A phenylalanine on an exposed β-strand was the most distinctive residue of the site on the target, a SnoaL-like domain-containing protein from Streptomyces. Beside that strand lay a helix bearing alanines and charged side chains.

Target sequence: MSTQSPAGSDRATREVIDAYLARLAERDLDGAVRLFSESAEWVAPGSPEVPWSGNRTGRAGVQEFFTTLHAYLQPEEFTVTHIVVDGEQGVILGHLRDTVKATGAPLTTPFAAHLTVVGGQVTRYHLFEDTYALHRAATGA

Starting 66-residue minibinder: MPSDYFVITIKYPADDPEIKRRFEEAAERGRARGEDVQVEIVPNGDGTNTLIITIPNDDDRRRRRQ

The predicted pose of the binder on its target:
Amino acid sequence: MSTQSPAGSDRATREVIDAYLARLAERDLDGAVRLFSESAEWVAPGSPEVPWSGNRTGRAGVQEFFTTLHAYLQPEEFTVTHIVVDGEQGVILGHLRDTVKATGAPLTTPFAAHLTVVGGQVTRYHLFEDTYALHRAATGA
Amino acid sequence: MPSDYFVITIKYPADDPEIKRRFEEAAERGRARGEDVQVEIVPNGDGTNTLIITIPNDDDRRRRRQ
């Protein structure tokens, strides 16, 4: 598929975002990780008490985010309300609900995931969430 | 409360056929690997559809494949 125009660039970015969501939907974590570049930046702010937060690099870093997340949280609901694309930039908007495995407490938060897509790969993933909610889930407060 | 299922919900424009096709193909791939992936599409009445994907949680999925 050509990416010679702004519409072509938008489409290429949207295809990678859709592929990423599809890999999650089929429970193919390895496939989702492979959509990231080897030097991708994963940026997931949170307090030091939130084990799945923090900055990570590359496919190994992305894999570590998910394995850490799933060690602490049971995903329950992941709702995408909008996907916005502008060239190489995309934003997934939505909200989620997880259960904290240790306590049974819910974690609910809106999210925005800002992705940069270059050459068919995600080169940067910046996750925006309610970091106060994350902190409370991680600490039991 | 934890549930037996993980639910992914995606709202999209009703005139976008590629999202429907892509996620149906993903569900087929998941099922070919033994995942019990269910896909439902609900018209919202405002020019958008909602794609609902339901996937058993890994532990619960294995227990239910007896």

The binder's first strand paired with target Glu76, Phe78 and Val80, while its first helix and third strand faced the target helix. All structures and binding effects came from model predictions, and experiments might show otherwise. Each variant carried substitutions in the binder and was compared with its parent, the best design at that point.

## Variant 1

Pro2Leu, Ile8Val and Arg29Val were introduced together. Pro2 had touched target Thr99, Ile8 had packed on target Ala25 and Phe78, and Arg29 had formed a salt bridge with target Glu26. Computationally, the variant bound less favorably than the parent. Leu2 added contact with target Gln74, but Val8 only grazed Phe78 and Val29 could not pair with Glu26. Either loss could have contributed.

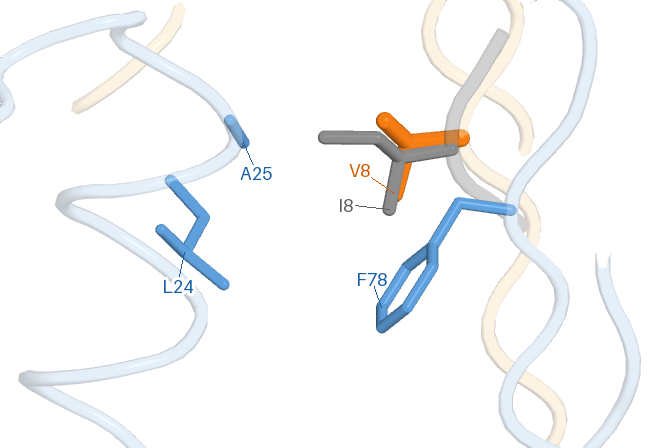
Ile8Val near target Leu24, Ala25 and Phe78, with the old side chain gray, the new one orange and target residues blue. Here and below, any dashes link polar atoms that lie close in one sampled model; the description keeps to bonds found in a majority of the models.

## Variant 2

Pro2Leu and Ile8Val were next combined with Asp59Glu, at a position with no steady target contact. The binder was predicted to outperform the parent, and all three substitutions were carried forward. Val8 now packed on target Ala25 and Phe78, while Glu59 made no lasting contact. The contrast with variant 1 suggested that binder Arg29 was worth retaining, although an indirect benefit from Glu59 remained possible.

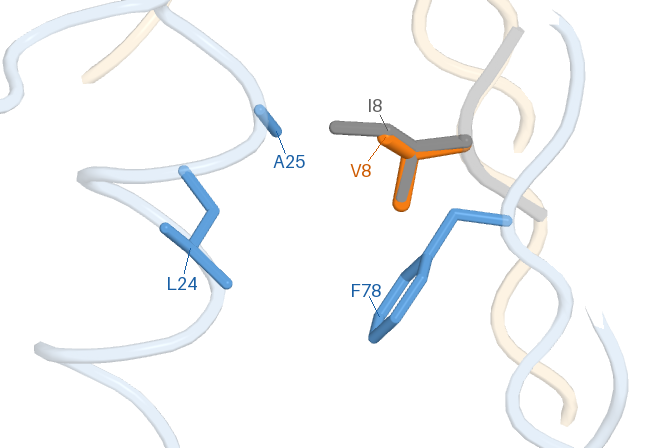
Ile8Val beside target Leu24, Ala25 and Phe78.

## Variant 3

Leu2Asp and Tyr5Glu replaced residues that had touched target Gln74 and Thr99, and grazed target Glu76, respectively. Ile53Phe replaced one packed on target Ala25. The set produced tighter predicted binding and became the parent. Asp2 and Glu5 scarcely reached Glu76, but Phe53 covered both Ala25 and target Glu26. Binder Phe6 also gained contact with target Ala25 and Arg27, and binder Asp16 paired with target Arg14. Aromatic packing over the small alanine was a plausible source of the gain.

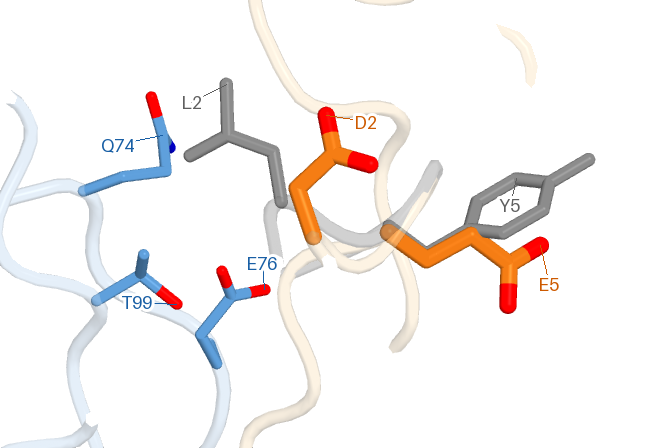
Leu2Asp and Tyr5Glu near target Gln74, Glu76 and Thr99.

## Variant 4

This variant carried Ala26Tyr, Arg29Lys and Pro56Val. Ala26 had packed on target Glu26, Arg29 had paired with that glutamate, and the Pro56 backbone had hydrogen-bonded to target Arg27. The modelled complex appeared far less stable than the parent's. No reliable binding arrangement emerged, so contacts could not explain the result. Tyrosine may have been too large for the space between the helices, or valine may have altered the backbone at position 56.

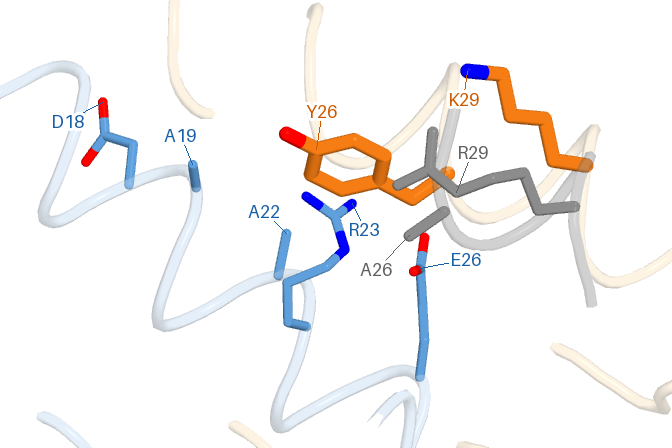
Ala26Tyr and Arg29Lys with target Ala22, Arg23 and Glu26.

## Variant 5

Arg29Lys was paired with Asn57His, where the asparagine had hydrogen-bonded to target Gln74. Predicted binding was essentially no different, and the parent was kept. Lys29 preserved the salt bridge to target Glu26, while His57 packed on Gln74 and hydrogen-bonded to target Glu76. Either positive side chain thus seemed adequate at position 29, making lysine an unlikely cause of the decline in variant 4.

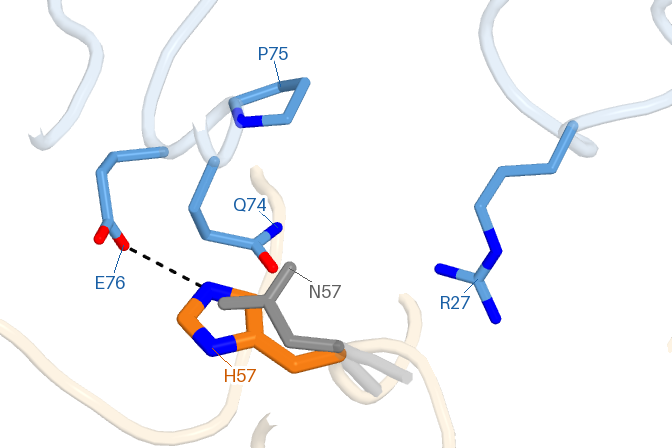
Asn57His among target Arg27, Gln74, Pro75 and Glu76.

## Variant 6

Phe53Ile replaced the ring lying on target Ala25 and Glu26, and Asp58Glu lengthened a side chain paired with target Arg27. In the model, this variant engaged the target less strongly than the parent did. Glu58 kept the salt bridge, but Ile53 reached only Ala25, and binder Phe6 lost contact with Ala25 and Arg27. The ring probably supported its neighbor's packing as well as its own.

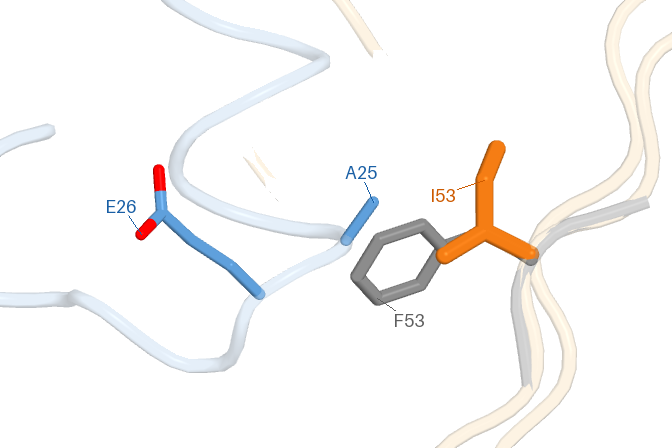
Phe53Ile against target Ala25 and Glu26.

## Variant 7

Val8Ile, Glu18Arg and Ala26Ser were tested together. Val8 had packed on target Ala25 and Phe78, Glu18 had sat near the like-charged target Glu15, and Ala26 had touched target Glu26. The computed binding compared unfavorably with the parent's. Ile8 gained no new partners, Ser26 hydrogen-bonded to Glu26, and Arg18 approached target Arg11. Binder Asp16 lost its salt bridge to target Arg14. Reversing the charge at position 18 may simply have exchanged one repulsion for another.

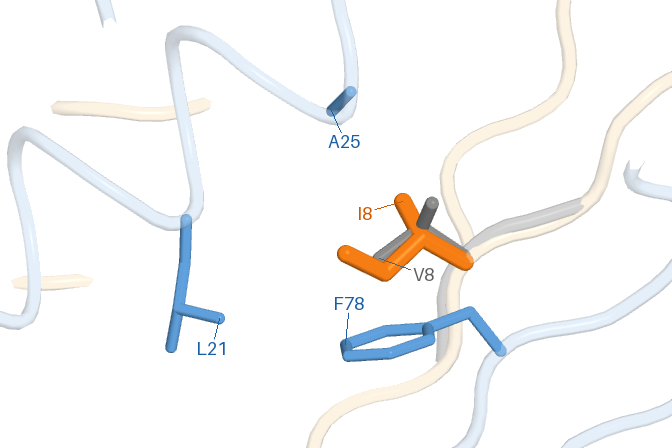
Val8Ile beside target Leu21, Ala25 and Phe78.

## Variant 8

Ala26Ser was combined with Phe53Leu, changing two residues that had packed on target Glu26. The binder was predicted to underperform the parent by a wide margin. Ser26 hydrogen-bonded to Glu26 and the backbone of target Ala22, but Leu53 touched only target Ala25, which binder Phe6 no longer reached. The new hydrogen bonds apparently could not offset the lost packing, and burying a hydroxyl may have carried its own cost.

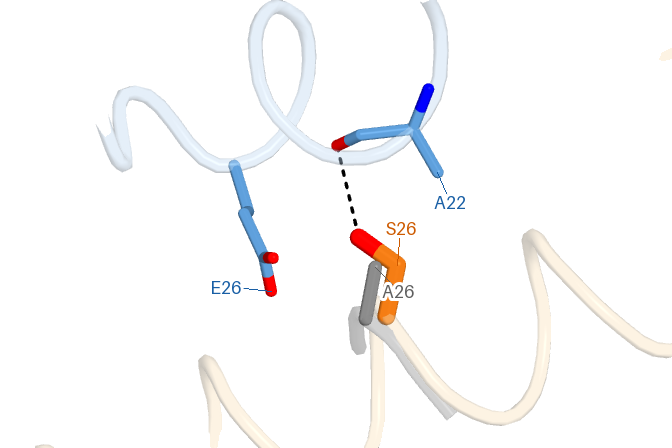
Ala26Ser with target Ala22 and Glu26.

## Variant 9

Val7Ile and Ile19Leu accompanied Phe53Ile. Val7 had made backbone hydrogen bonds with target Glu76 and Phe78, Ile19 had touched target Asp18, and Phe53 had covered target Ala25 and Glu26. The combination produced much looser predicted binding. Ile7 and Leu19 preserved their contacts, whereas Ile53 lost Glu26 and binder Phe6 again lost Ala25. Removal of the ring was the likeliest cause.

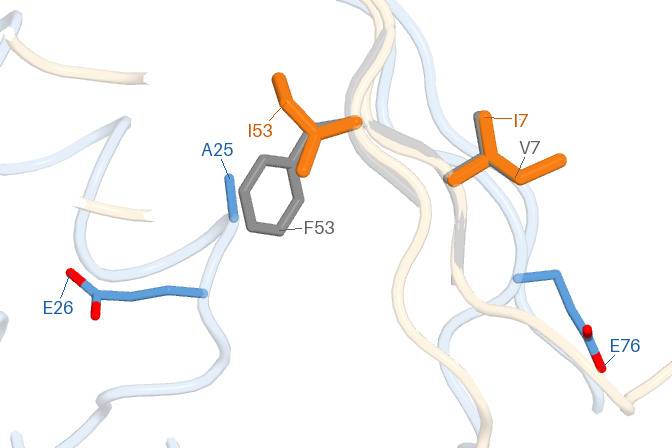
Val7Ile and Phe53Ile with target Ala25, Glu26 and Glu76.

## Variant 10

This variant carried Phe6Lys, Ile10Phe and Asn57Gln. Phe6 had packed on target Ala25, Arg27, Pro75, Glu76 and Phe78, Ile10 on target Leu21 and Val80, and Asn57 had hydrogen-bonded to target Gln74. The predicted complex appeared far less stable than the parent's. The binder shifted, leaving Lys6 on Gln74, Phe10 on target Leu24, Ala25 and Phe78, and Gln57 without a steady partner. Binder Val7 lost its backbone pairing. Removing one ring and adding another farther along probably displaced the strand.

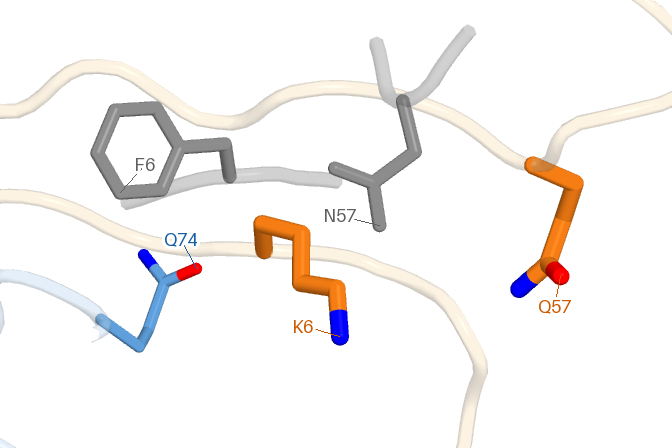
Phe6Lys and Asn57Gln near target Gln74, with the old binder overlaid on the new pose.

## Variant 11

Ile10Val shortened the side chain on target Leu21 and Val80, and Glu18Gln neutralized the one near target Glu15. Together they made predicted binding stronger, and both were carried forward. Val10 touched only Val80, and Gln18 lightly brushed target Glu15 and Asp18. Since no contact was gained, relief of charge repulsion was a reasonable explanation, though the two substitutions were not separated.

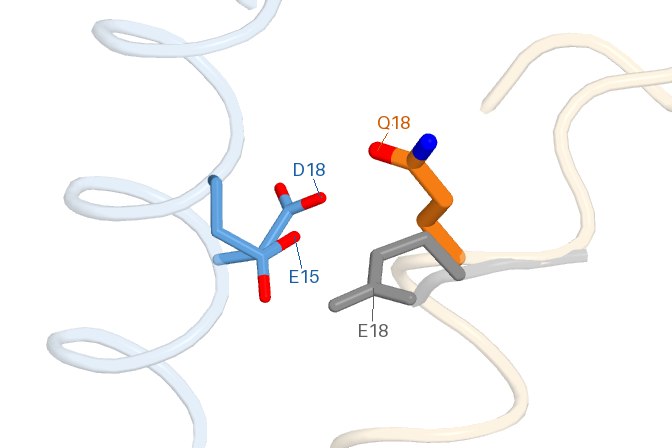
Glu18Gln near target Glu15 and Asp18.

## Variant 12

Val7Ile and Ile19Leu, at the strand pairing and the contact with target Asp18, were now joined by Asp60Ala, at a position without steady contact. The variant was predicted to engage the target about as strongly as the parent, which was retained. Ile7 and Leu19 kept their contacts, although binder Asn57 lost its hydrogen bond to target Gln74. This tolerance further implicated Phe53Ile in variant 9.

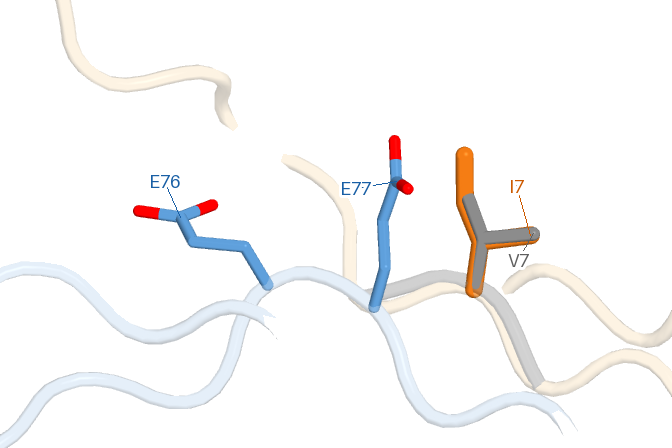
Val7Ile beside target Glu76 and Glu77.

## Variant 13

Lys11Arg, Asp16Glu and Arg33Lys each conserved charge. Lys11 had paired with the backbone of target Val80 and touched target Thr81, Asp16 had bridged to target Arg14, and Arg33 had bonded to both the side chain and backbone of target Glu26. Computationally, the variant bound comparably to the parent and was not adopted. Arg11 added hydrogen bonds to Thr81 and target His82, Glu16 kept its bridge, and Lys33 lost steady contact. Gains and losses may have cancelled.

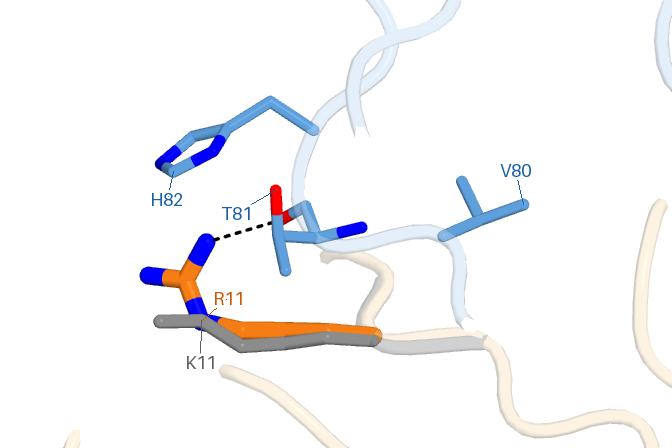
Lys11Arg with target Val80, Thr81 and His82.

## Variant 14

Glu5Trp, Thr9Ile and Phe53Lys were introduced together. Glu5 had grazed target Glu76, Thr9 had paired with the target strand and touched its Thr79, and Phe53 had covered target Ala25 and Glu26. The binder fell far below the parent in the predictions. Trp5 remained peripheral and Ile9 added contact with target Glu77. Lys53 formed no salt bridge with Glu26, and binder Phe6 lost Ala25. A flexible, charged chain seemed a poor replacement for the ring.

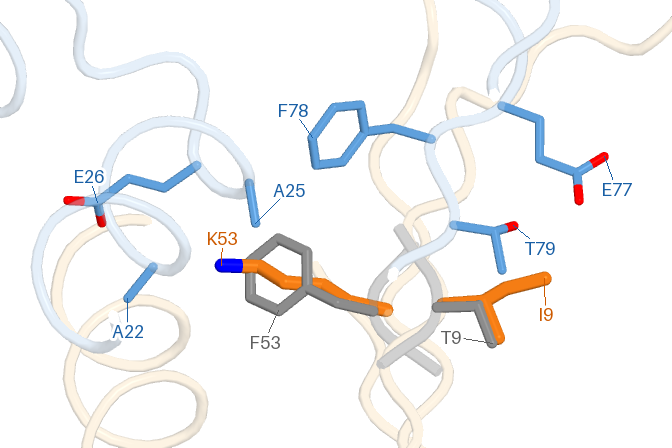
Thr9Ile and Phe53Lys with target Ala25, Glu26, Glu77 and Thr79.

## Variant 15

Phe23Trp enlarged a ring packed on target Leu21, Ala22 and Ala25, while Pro56Ala changed the residue whose backbone bonded to target Arg27. The pair produced looser predicted binding. Trp23 reached no additional residues, Ala56 lost its hydrogen bond, and binder Asn57 lost its bond to target Gln74. Proline's rigidity may have positioned this segment, although crowding by tryptophan could also have contributed.

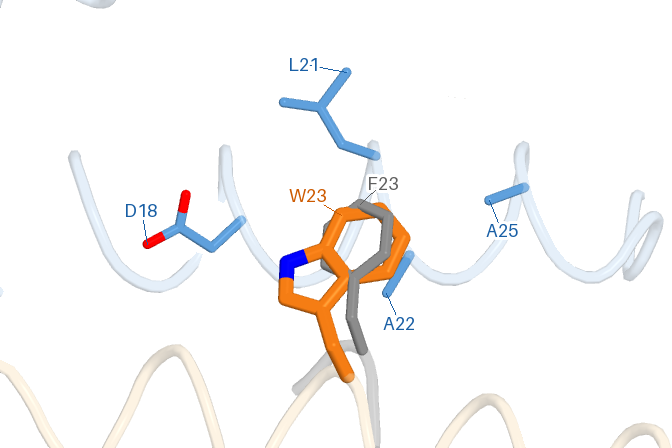
Phe23Trp against target Asp18, Leu21, Ala22 and Ala25.

## Variant 16

Val7Ile, in the paired strand, was combined with Gln18Ala and Gly30Asn. Gln18 had brushed target Glu15 and Asp18, and Gly30 had barely reached target Glu26. The modelled complex appeared as stable as the parent's, and the parent stood. Ile7 kept the pairing and Asn30 hydrogen-bonded to the Glu26 backbone, while binder Phe6 and Ala26 each lost some packing. Ala18 only grazed Asp18, suggesting that neutrality mattered more there than any specific contact.

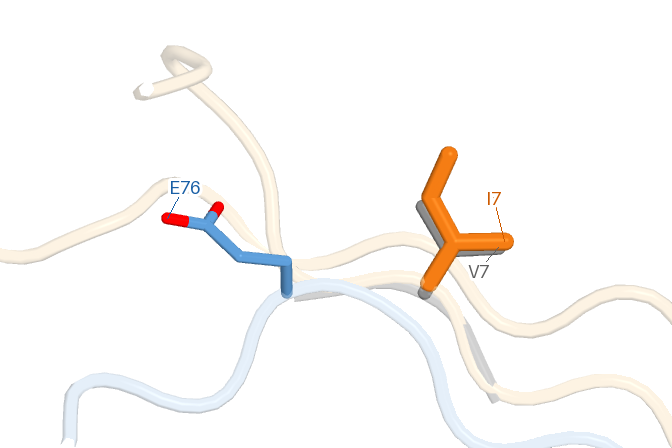
Val7Ile beside target Glu76.

## Variant 17

This variant carried Glu5Tyr, Arg29Glu and Asn57Phe. Glu5 had grazed target Glu76, Arg29 had paired with target Glu26 despite lying near target Arg23, and Asn57 had hydrogen-bonded to target Gln74. The substitutions made predicted binding weaker. Tyr5 stayed peripheral, and Phe57 packed on Gln74 without a hydrogen bond. Glu29 paired with Arg23 but approached target Glu26 and Asp28, so repulsion probably outweighed the new salt bridge.

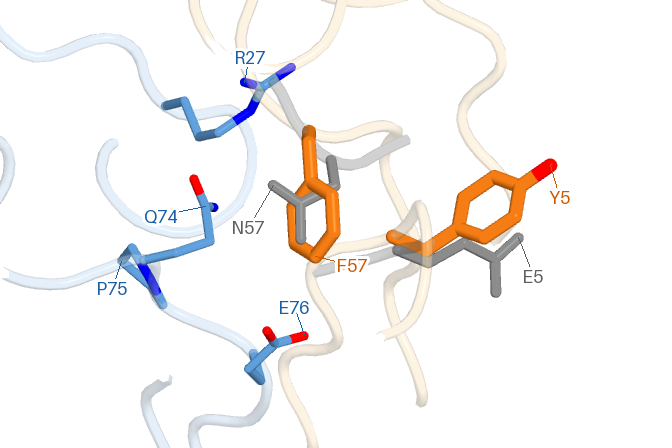
Asn57Phe and Glu5Tyr near target Arg27, Gln74, Pro75 and Glu76.

## Design and site preferences

Variant 11 was the best design overall, with a confidently modelled interface and much stronger predicted binding than the start. It differed by Pro2Asp, Tyr5Glu, Ile8Val, Ile10Val, Glu18Gln, Ile53Phe and Asp59Glu.

Final sequence: MDSDEFVVTVKYPADDPQIKRRFEEAAERGRARGEDVQVEIVPNGDGTNTLIFTIPNDEDRRRRRQ

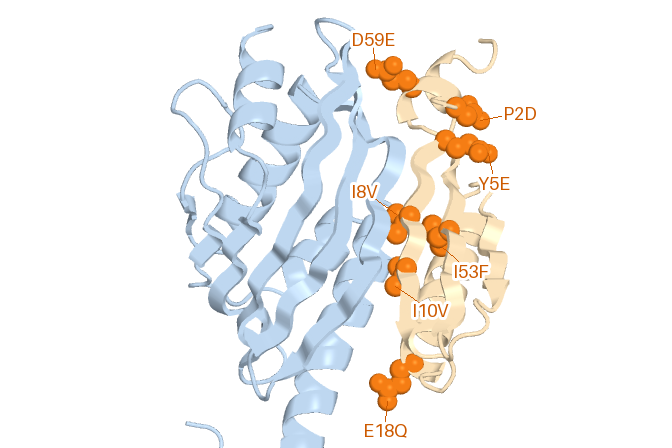
The whole final complex, with the target pale blue, the binder pale orange and side chains that differ from the start as orange spheres.

The predictions favored a binder strand paired through positions 7, 9 and 11 with the backbone of target Glu76, Phe78 and Val80, with compact valines at positions 8 and 10. They also favored phenylalanines at binder positions 6, 23 and 53 around target Ala25. Support was clearest for Phe53, since every variant replacing it with isoleucine, leucine or lysine fared worse, though always alongside other substitutions.

Along the target helix, the preferred binder had alanine at position 26, a positive residue at 29 facing target Glu26, an acidic residue at 16 facing target Arg14, and a neutral one at 18. Near target Arg27 and Gln74, it kept Pro56 and a polar residue such as asparagine or histidine at 57. The predictions argued against bulk or a hydroxyl at position 26, loss or reversal of charge at 29, and trading aromatic packing for additional polar contacts.